# Editing a minibinder against a phage head-tail connector protein

A phenylalanine projects from a helix of the phage gp6-like head-tail connector protein from Acinetobacter, offering a binder a broad aromatic surface. Beside it runs a loop bearing an arginine and a leucine, and another helix adds a tyrosine.

Target sequence: MSEELVTLESAKFQLRVLHNREDAHIRLLIKAALKHIENFLDKPLVDVCVDGVLPEDLQYAALLIIGDLHNNRESQVVGTIMTTNKTLENLMMPYRKMGI

Starting minibinder, 86 residues: SKRAIRRMRRLGRRMIRAGRLYQKAKRAGGKDSKRLRAKYMRREDRIHRAMLRLIAKTMMKNGRLGRRLFRMAIRLHKRFAELIEQ

Predicted complex (target, then binder):
């Protein structure tokens, strides 16, 4: 289910992975990223899907989060995280639950 | 809009050219393999970051075009991965 919302192929693009040896780990990152988006939206992702497809803006947001999660585990590189937060919020804000 | 598409295509061609370093590193041994891998990683990183910046900037100005660039980048990476896995 969560793999259909963000494909393994798109996650591999974000992570610059060229092989299949990390597929299980990348799927865990996808789940974590989708959970982060769901928490930000304060509503289930199914509520924003169209015909079972997550809007591409949110797919891109998930990829940014996946990159941050992966990068923090691999190299402890600092600067990249700061530049994606503003873009991430702009991508998710239109889908956020109103009234908070 | 034509300018953004051309930029993404150019970045894709640069990625394919950088793949030659990856392939050379696989064939090389020892210090040469390590050096070539490092060179590939630096070039690939620069290209990938440029793709992401282009997508983000374009998506903020023209969402439809930004999403098109996003799909292009994923297809380019998939093709690149297929070529390298041979």
């Amino acid at each position: 289910m969560s793999e259909e919302l963000v494909t393994l192929e798109s996650a591999k693009f974000q992570l610059r992975v060229l092989h299949n040896r990390e597929d299980a780990h990348i799927r865990l990152l996808i789940k974590a990223a989708l959970k982060h988006i769901e928490n930000f939206l304060d509503k289930p992702l199914v509520d924003v899907c169209v015909d079972g497809v997550l809007p591409e803006d949110l797919q891109y947001a998930a990829l940014l989060i996946i990159g941050d999660l992966h990068n923090n585990r691999e190299s402890q590189v600092v600067g990249t995280i700061m530049t994606t937060n503003k873009t991430l919020e702009n991508l998710m804000m239109p889908y956020r639950k109103m009234g908070i | 809009s034509k300018r953004a598409i051309r930029r993404m295509r150019r970045l894709g061609r640069r990625m394919i050219r950088a793949g030659r370093l990856y392939q050379k590193a696989k064939r090389a041994g020892g210090k040469d393999s390590k050096r070539l891998r490092a060179k590939y990683m630096r070039r690939e990183d620069r290209i990938h970051r440029a793709m992401l910046r282009l997508i983000a900037k374009t998506m903020m100005k023209n969402g439809r075009l930004g999403r098109r660039l996003f799909r292009m980048a994923i297809r380019l990476h998939k093709r690149f991965a297929e070529l390298i896995e041979q």

Every structure and effect on binding described here was computed, not measured in an experiment.

In the starting model, the binder's second and third helices supplied most of the interface. Binder residues H48, L52, A73, I74 and H77 surrounded that phenylalanine, F13, while E44 and D45 formed salt bridges with target R16. The end of the binder's third helix covered target L18, and binder I55, M59 and F70 lay against target Y60.

## Design 1: I74A

Predicted binding was weaker with I74A than for the starting design. In the binder's third helix, I74 had rested against target S10 and F13; with alanine, the binder could not be placed with confidence. Losing nonpolar surface may have mattered in this sequence, but there was no reliable structure to check that against. The edit was dropped.

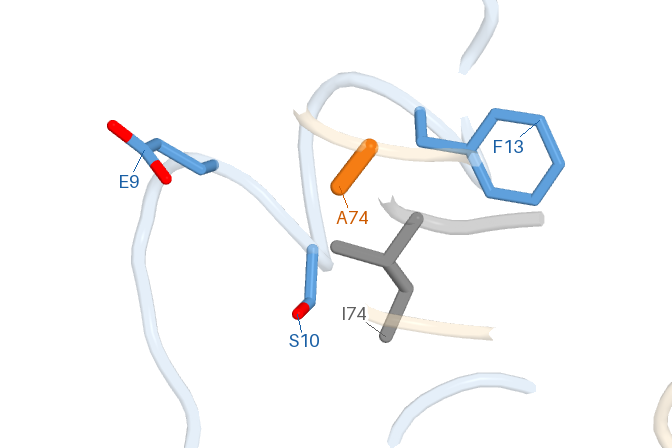
I74A near target E9, S10 and F13, with the old side chain in gray, the new one in orange and target residues in blue. Dashes in these pictures mark polar contacts in a single prediction; a bond that most other predictions lack is treated as absent in the text.

## Design 2: G63A

G63A left predicted affinity about the same. Neither residue at this third-helix position made steady contact with the target, although binder E85 lost its contact with target L18. Alanine generally suits a helix better than glycine, but no benefit showed here, and the starting design was retained.

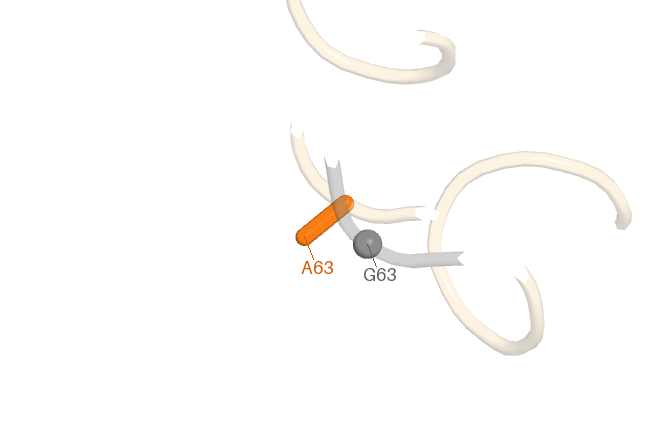
G63A, with no target residue close enough to be drawn.

## Design 3: H77P

The H77P design underperformed the start in silico. From the third helix, H77 had hydrogen-bonded to the backbone of target K12 and V17 and nestled against K12, F13 and R16. The proline variant yielded no dependable model of the complex. Proline cannot make those side-chain hydrogen bonds and also tends to disrupt helices, so both effects could have contributed. Histidine stayed.

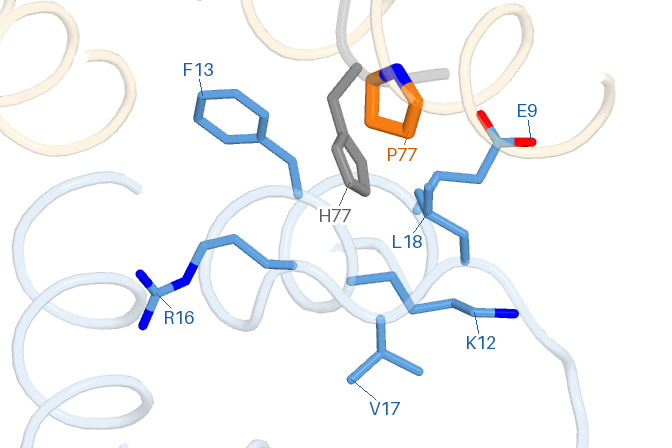
H77P beside target K12, F13, R16, V17 and L18.

## Design 4: H48L

H48L was computed to be roughly neutral. In the second helix, H48 had touched target F13, Q14 and R16, and leucine kept the contacts with F13 and R16. Elsewhere, binder E44 lost its salt bridge to R16 and binder R49 brought a like charge near it, while binder M41 gained contact with target L18. Gains and losses may have balanced, and the edit was not kept.

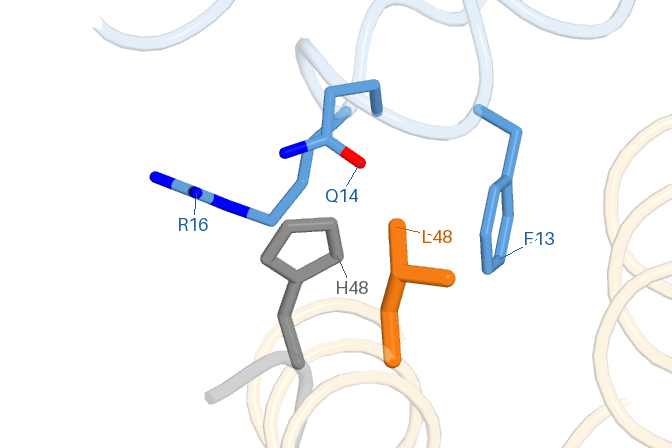
H48L with target F13, Q14 and R16.

## Design 5: R35K

With R35K, predicted affinity was far higher than for the start. Neither arginine nor lysine at this second-helix position touched the target steadily, so the contact changes all lay elsewhere. Binder M41 gained a backbone hydrogen bond with target R16 and contact with L18, and binder D45 settled against R16, while E44, H48 and L52 gave up some interactions.

A shift in the modelled pose may account for the gain, though the contacts do not explain how so conservative an edit produced it. This became the best design so far.

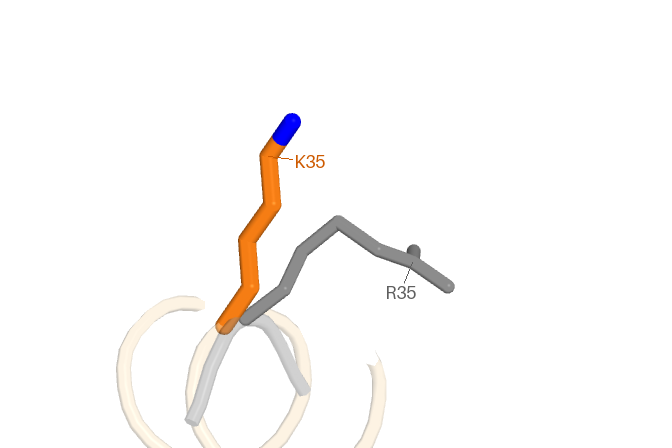
R35K, with the old binder laid onto the new pose and no target residue near enough to be drawn.

## Design 6: H77L

Adding H77L to the R35K design made predicted binding far weaker. Histidine had linked to the backbone of target K12 and V17 while touching K12, F13, R16 and L18; with leucine, the binder's placement was uncertain. Leucine is comfortable in helices, so this result and that of H77P together suggest that histidine's hydrogen bonds and ring shape mattered. The edit was discarded.

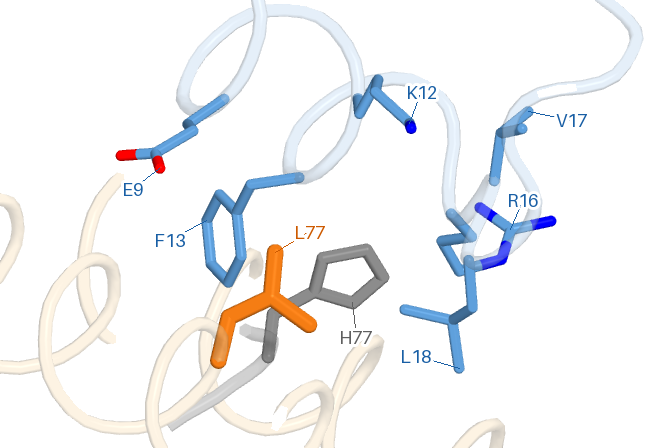
H77L among target K12, F13, R16, V17 and L18.

## Design 7: M41E

M41E was computed to be unfavorable relative to the R35K design. In the second helix, M41 had leaned on target L18 and made a backbone hydrogen bond with R16, whereas glutamate held no steady contact. Binder H48 also lost a hydrogen bond to the backbone of target F13. A carboxylate is probably a poor partner for the nonpolar L18, even with an arginine nearby. Methionine was retained.

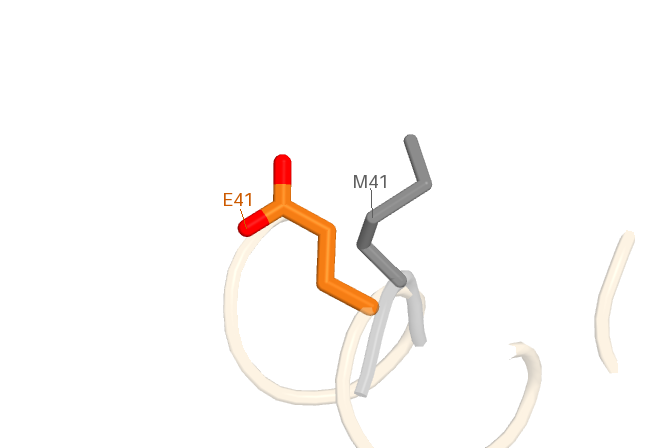
M41E, with the old binder laid onto the new pose and no target residue within drawing range.

## Design 8: I74A with K35 present

I74A, now made in the R35K design, outperformed that design in silico. Isoleucine had touched target E9, S10 and F13. Alanine kept E9 and F13, and binder F70 picked up S10, although the salt bridges from binder R67 to target D57 and from binder R71 to target E56 disappeared.

A smaller side chain may have let the third helix sit more comfortably in this pose. The same edit had lowered predicted affinity in design 1, so its effect depended on the rest of the sequence. The best design so far now carried R35K and I74A.

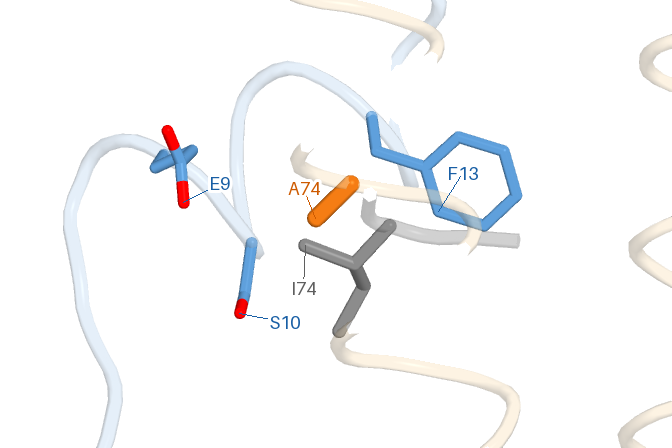
I74A next to target E9, S10 and F13.

## Design 9: D45W

The D45W design was expected to be a weaker binder than the best design so far. From the second helix, D45 had both touched target R16 and paired with its charge. Tryptophan kept the contact without the salt bridge, and binder A74 lost touch with target F13. The lost charge or the added bulk could have been responsible, and this design alone could not separate them. It was set aside.

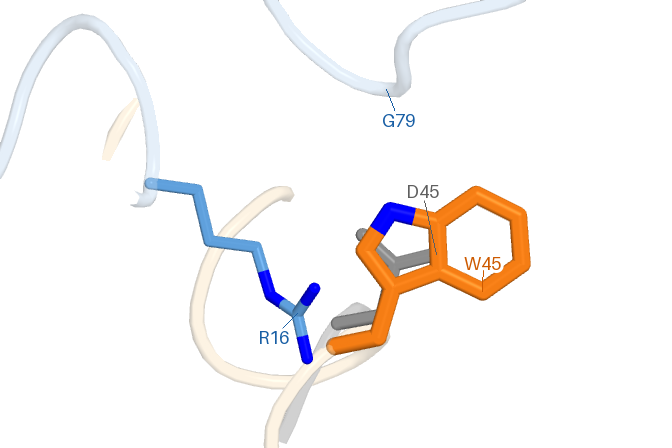
D45W with target R16 and G79.

## Design 10: L52M

L52M lowered predicted affinity. Leucine in the second helix had rested on target F13, and methionine reached Q14 as well. Around target R16, however, binder M41 lost its backbone hydrogen bond, E44 its salt bridge and D45 its close packing, while R49 brought a positive charge near. The longer side chain may have nudged the helix out of position, so leucine stayed.

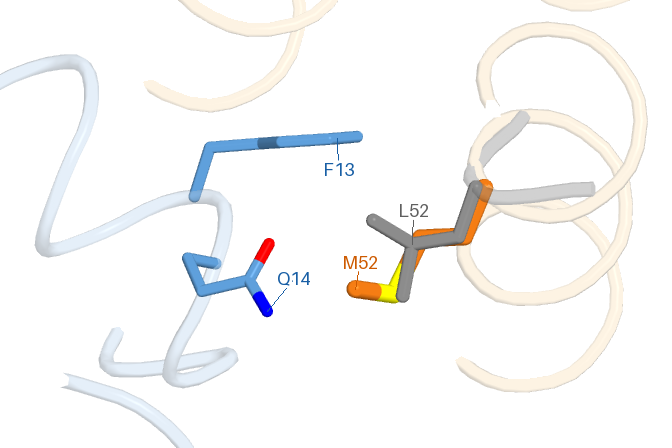
L52M beside target F13 and Q14.

## Design 11: L52W

At the same position, L52W was computed to be strongly unfavorable. Where leucine had met target F13, tryptophan gave no trustworthy arrangement of the two proteins. Together with L52M, this suggests a space that fitted leucine and had little room for anything longer or bulkier. The edit was not carried forward.

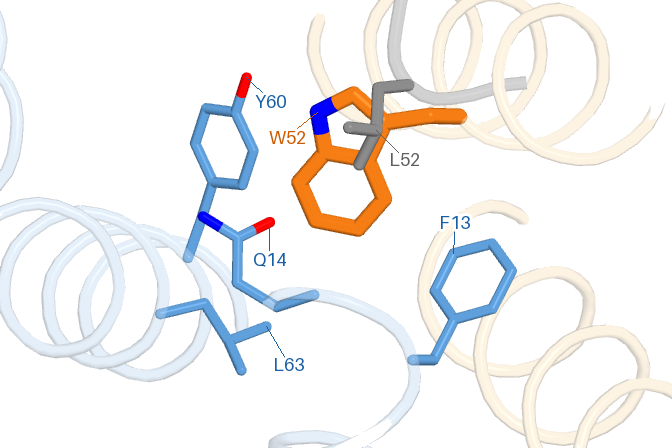
L52W near target F13, Q14, Y60 and L63.

## Design 12: A81M

A81M underperformed the best design so far in silico. Near the end of the third helix, A81 had touched target L18, and methionine extended to H19 too. Yet binder M41, E44 and D45 lost the same interactions with target R16 as in design 10. The extra reach apparently came at the expense of the fit along the loop, and alanine was kept.

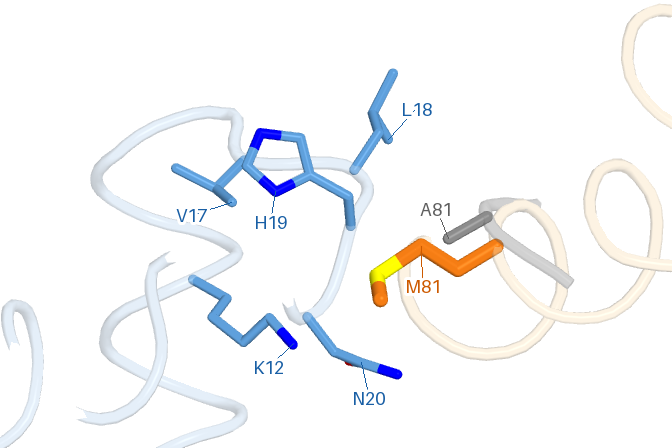
A81M with target K12, V17, L18, H19 and N20.

## Design 13: M41E with K35 and A74 present

When M41E was made in the design carrying R35K and I74A, predicted binding was far weaker. Methionine had still supplied the contact with target L18 and the backbone hydrogen bond with R16, and this time the glutamate variant could not be reliably positioned. Predicted losses in both backgrounds support a preference for a nonpolar side chain here. The edit was again dropped.

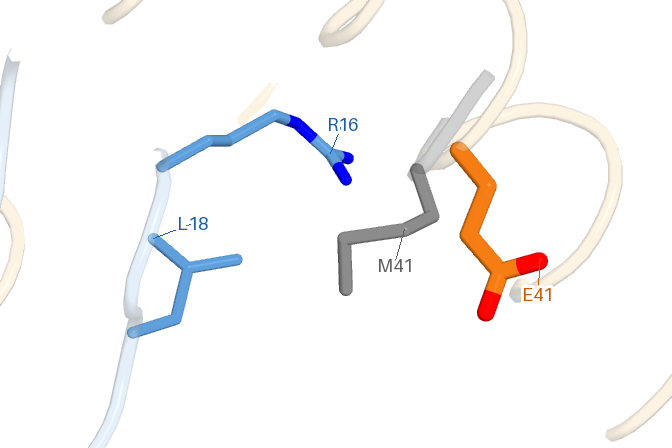
M41E near target R16 and L18, with the variant laid onto the earlier design's pose.

## Design 14: A74K

A74K gave a design expected to be a much weaker binder. Alanine had lain against target E9 and F13, whereas lysine touched S10 and F13 and hydrogen-bonded to S10. It formed no salt bridge with E9, and binder H77 lost its hydrogen bond to the backbone of target K12. A long, charged side chain probably fitted poorly beside the aromatic ring. Alanine remained.

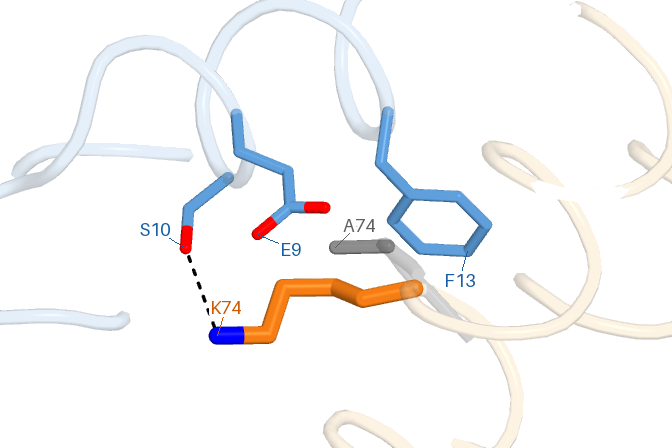
A74K alongside target E9, S10 and F13.

## Design 15: R67M

Predicted binding was stronger after R67M. Early in the third helix, R67 had touched only target E56. Methionine kept that contact and added Q59 and Y60, although binder A74 no longer met target F13. A flexible, nonpolar side chain plausibly suited the tyrosine ring, and arginine had no salt bridge to lose in this background. R67M joined R35K and I74A in the best design so far.

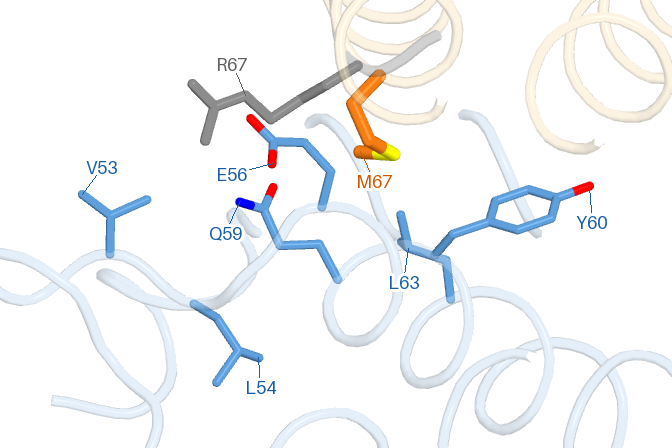
R67M with target E56, Q59, Y60 and L63 among its neighbors.

## Design 16: E44Q

The E44Q design performed about as well in silico as the best design so far. In the second helix, E44 had formed a salt bridge with target R16, while glutamine only grazed L18. Backbone hydrogen bonds between binder M41 and target R16, and between binder H77 and target K12, also went missing. The charge therefore seemed dispensable, and losing those bonds did not always bring a penalty. The edit was not adopted.

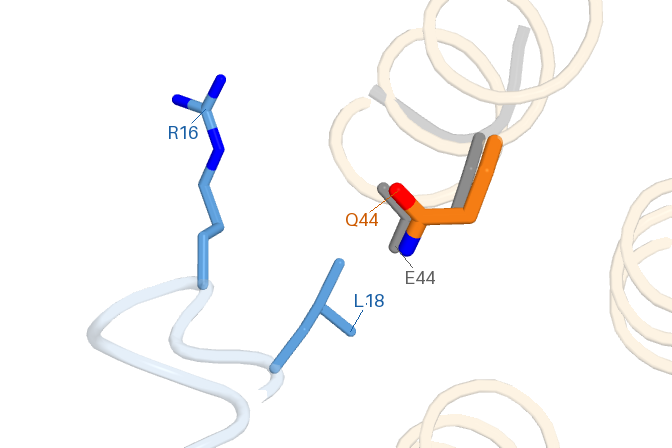
E44Q beside target R16 and L18.

## Design 17: D45G

Predicted affinity was essentially unchanged by D45G. Aspartate's salt bridge and packing with target R16 gave way to a glancing contact. Since glycine removed the charge without evident cost, the result for D45W more likely reflected tryptophan's bulk. Binder E44 may have been enough to partner R16 on its own. Aspartate stayed in place.

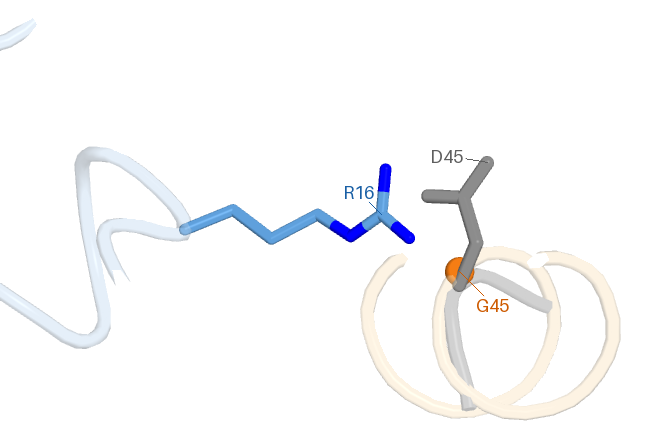
D45G next to target R16.

## Design 18: H48F

H48F underperformed the best design so far in silico by a wide margin. Phenylalanine still touched target F13 and R16 but lacked histidine's hydrogen bond to the F13 backbone. Binder M41 and H77 lost backbone hydrogen bonds with target R16 and K12, respectively, and binder F70 parted from target Y60.

Leucine had been tolerated here in the starting design, where H48 did not make that hydrogen bond. The larger ring, the bond's loss in this later pose, or both may explain the difference. Histidine was retained.

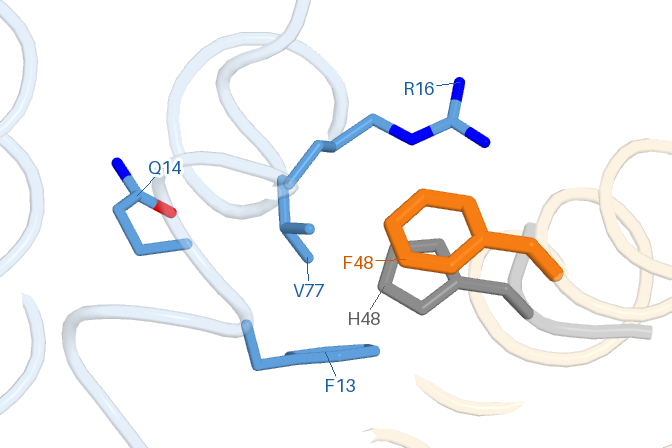
H48F with target F13, Q14, R16 and V77.

## The final design and what the target wants

The best design overall was design 15, which carried R35K, R67M and I74A. Its predicted binding was far stronger than that of the start, and its interface was modelled with confidence.

Final sequence: SKRAIRRMRRLGRRMIRAGRLYQKAKRAGGKDSKKLRAKYMRREDRIHRAMLRLIAKTMMKNGRLGMRLFRMAARLHKRFAELIEQ

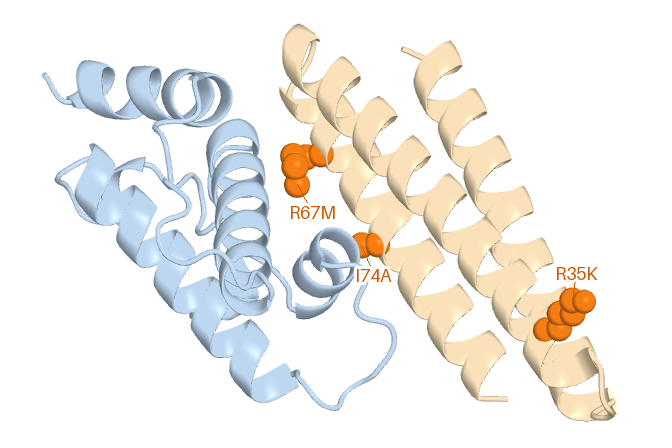
The whole final complex, with the target in pale blue, the binder in pale orange and side chains that differ from the start as orange spheres.

The predictions favored a closely fitted, mostly nonpolar cradle for target F13, built from binder H48, M51, L52, I55, F70, A73 and H77. The histidines also hydrogen-bonded to the target backbone, and neither replacement of H77 was tolerated. Nonpolar side chains lined both flanks, with binder M41, F80, A81 and I84 at target L18, and binder I55, M59, M67 and F70 at target Y60. Binder E44 and D45 paired with target R16, though either charge could be removed alone. The salt bridge from binder K78 to target E9 went untested.

The predictions also favored lysine at binder position 35, for reasons the contacts left unclear, and alanine at 74 once that lysine was present. They argued against glutamate at 41, lysine at 74 and larger side chains at 45, 48, 52 and 81, even when the new residue reached more of the target.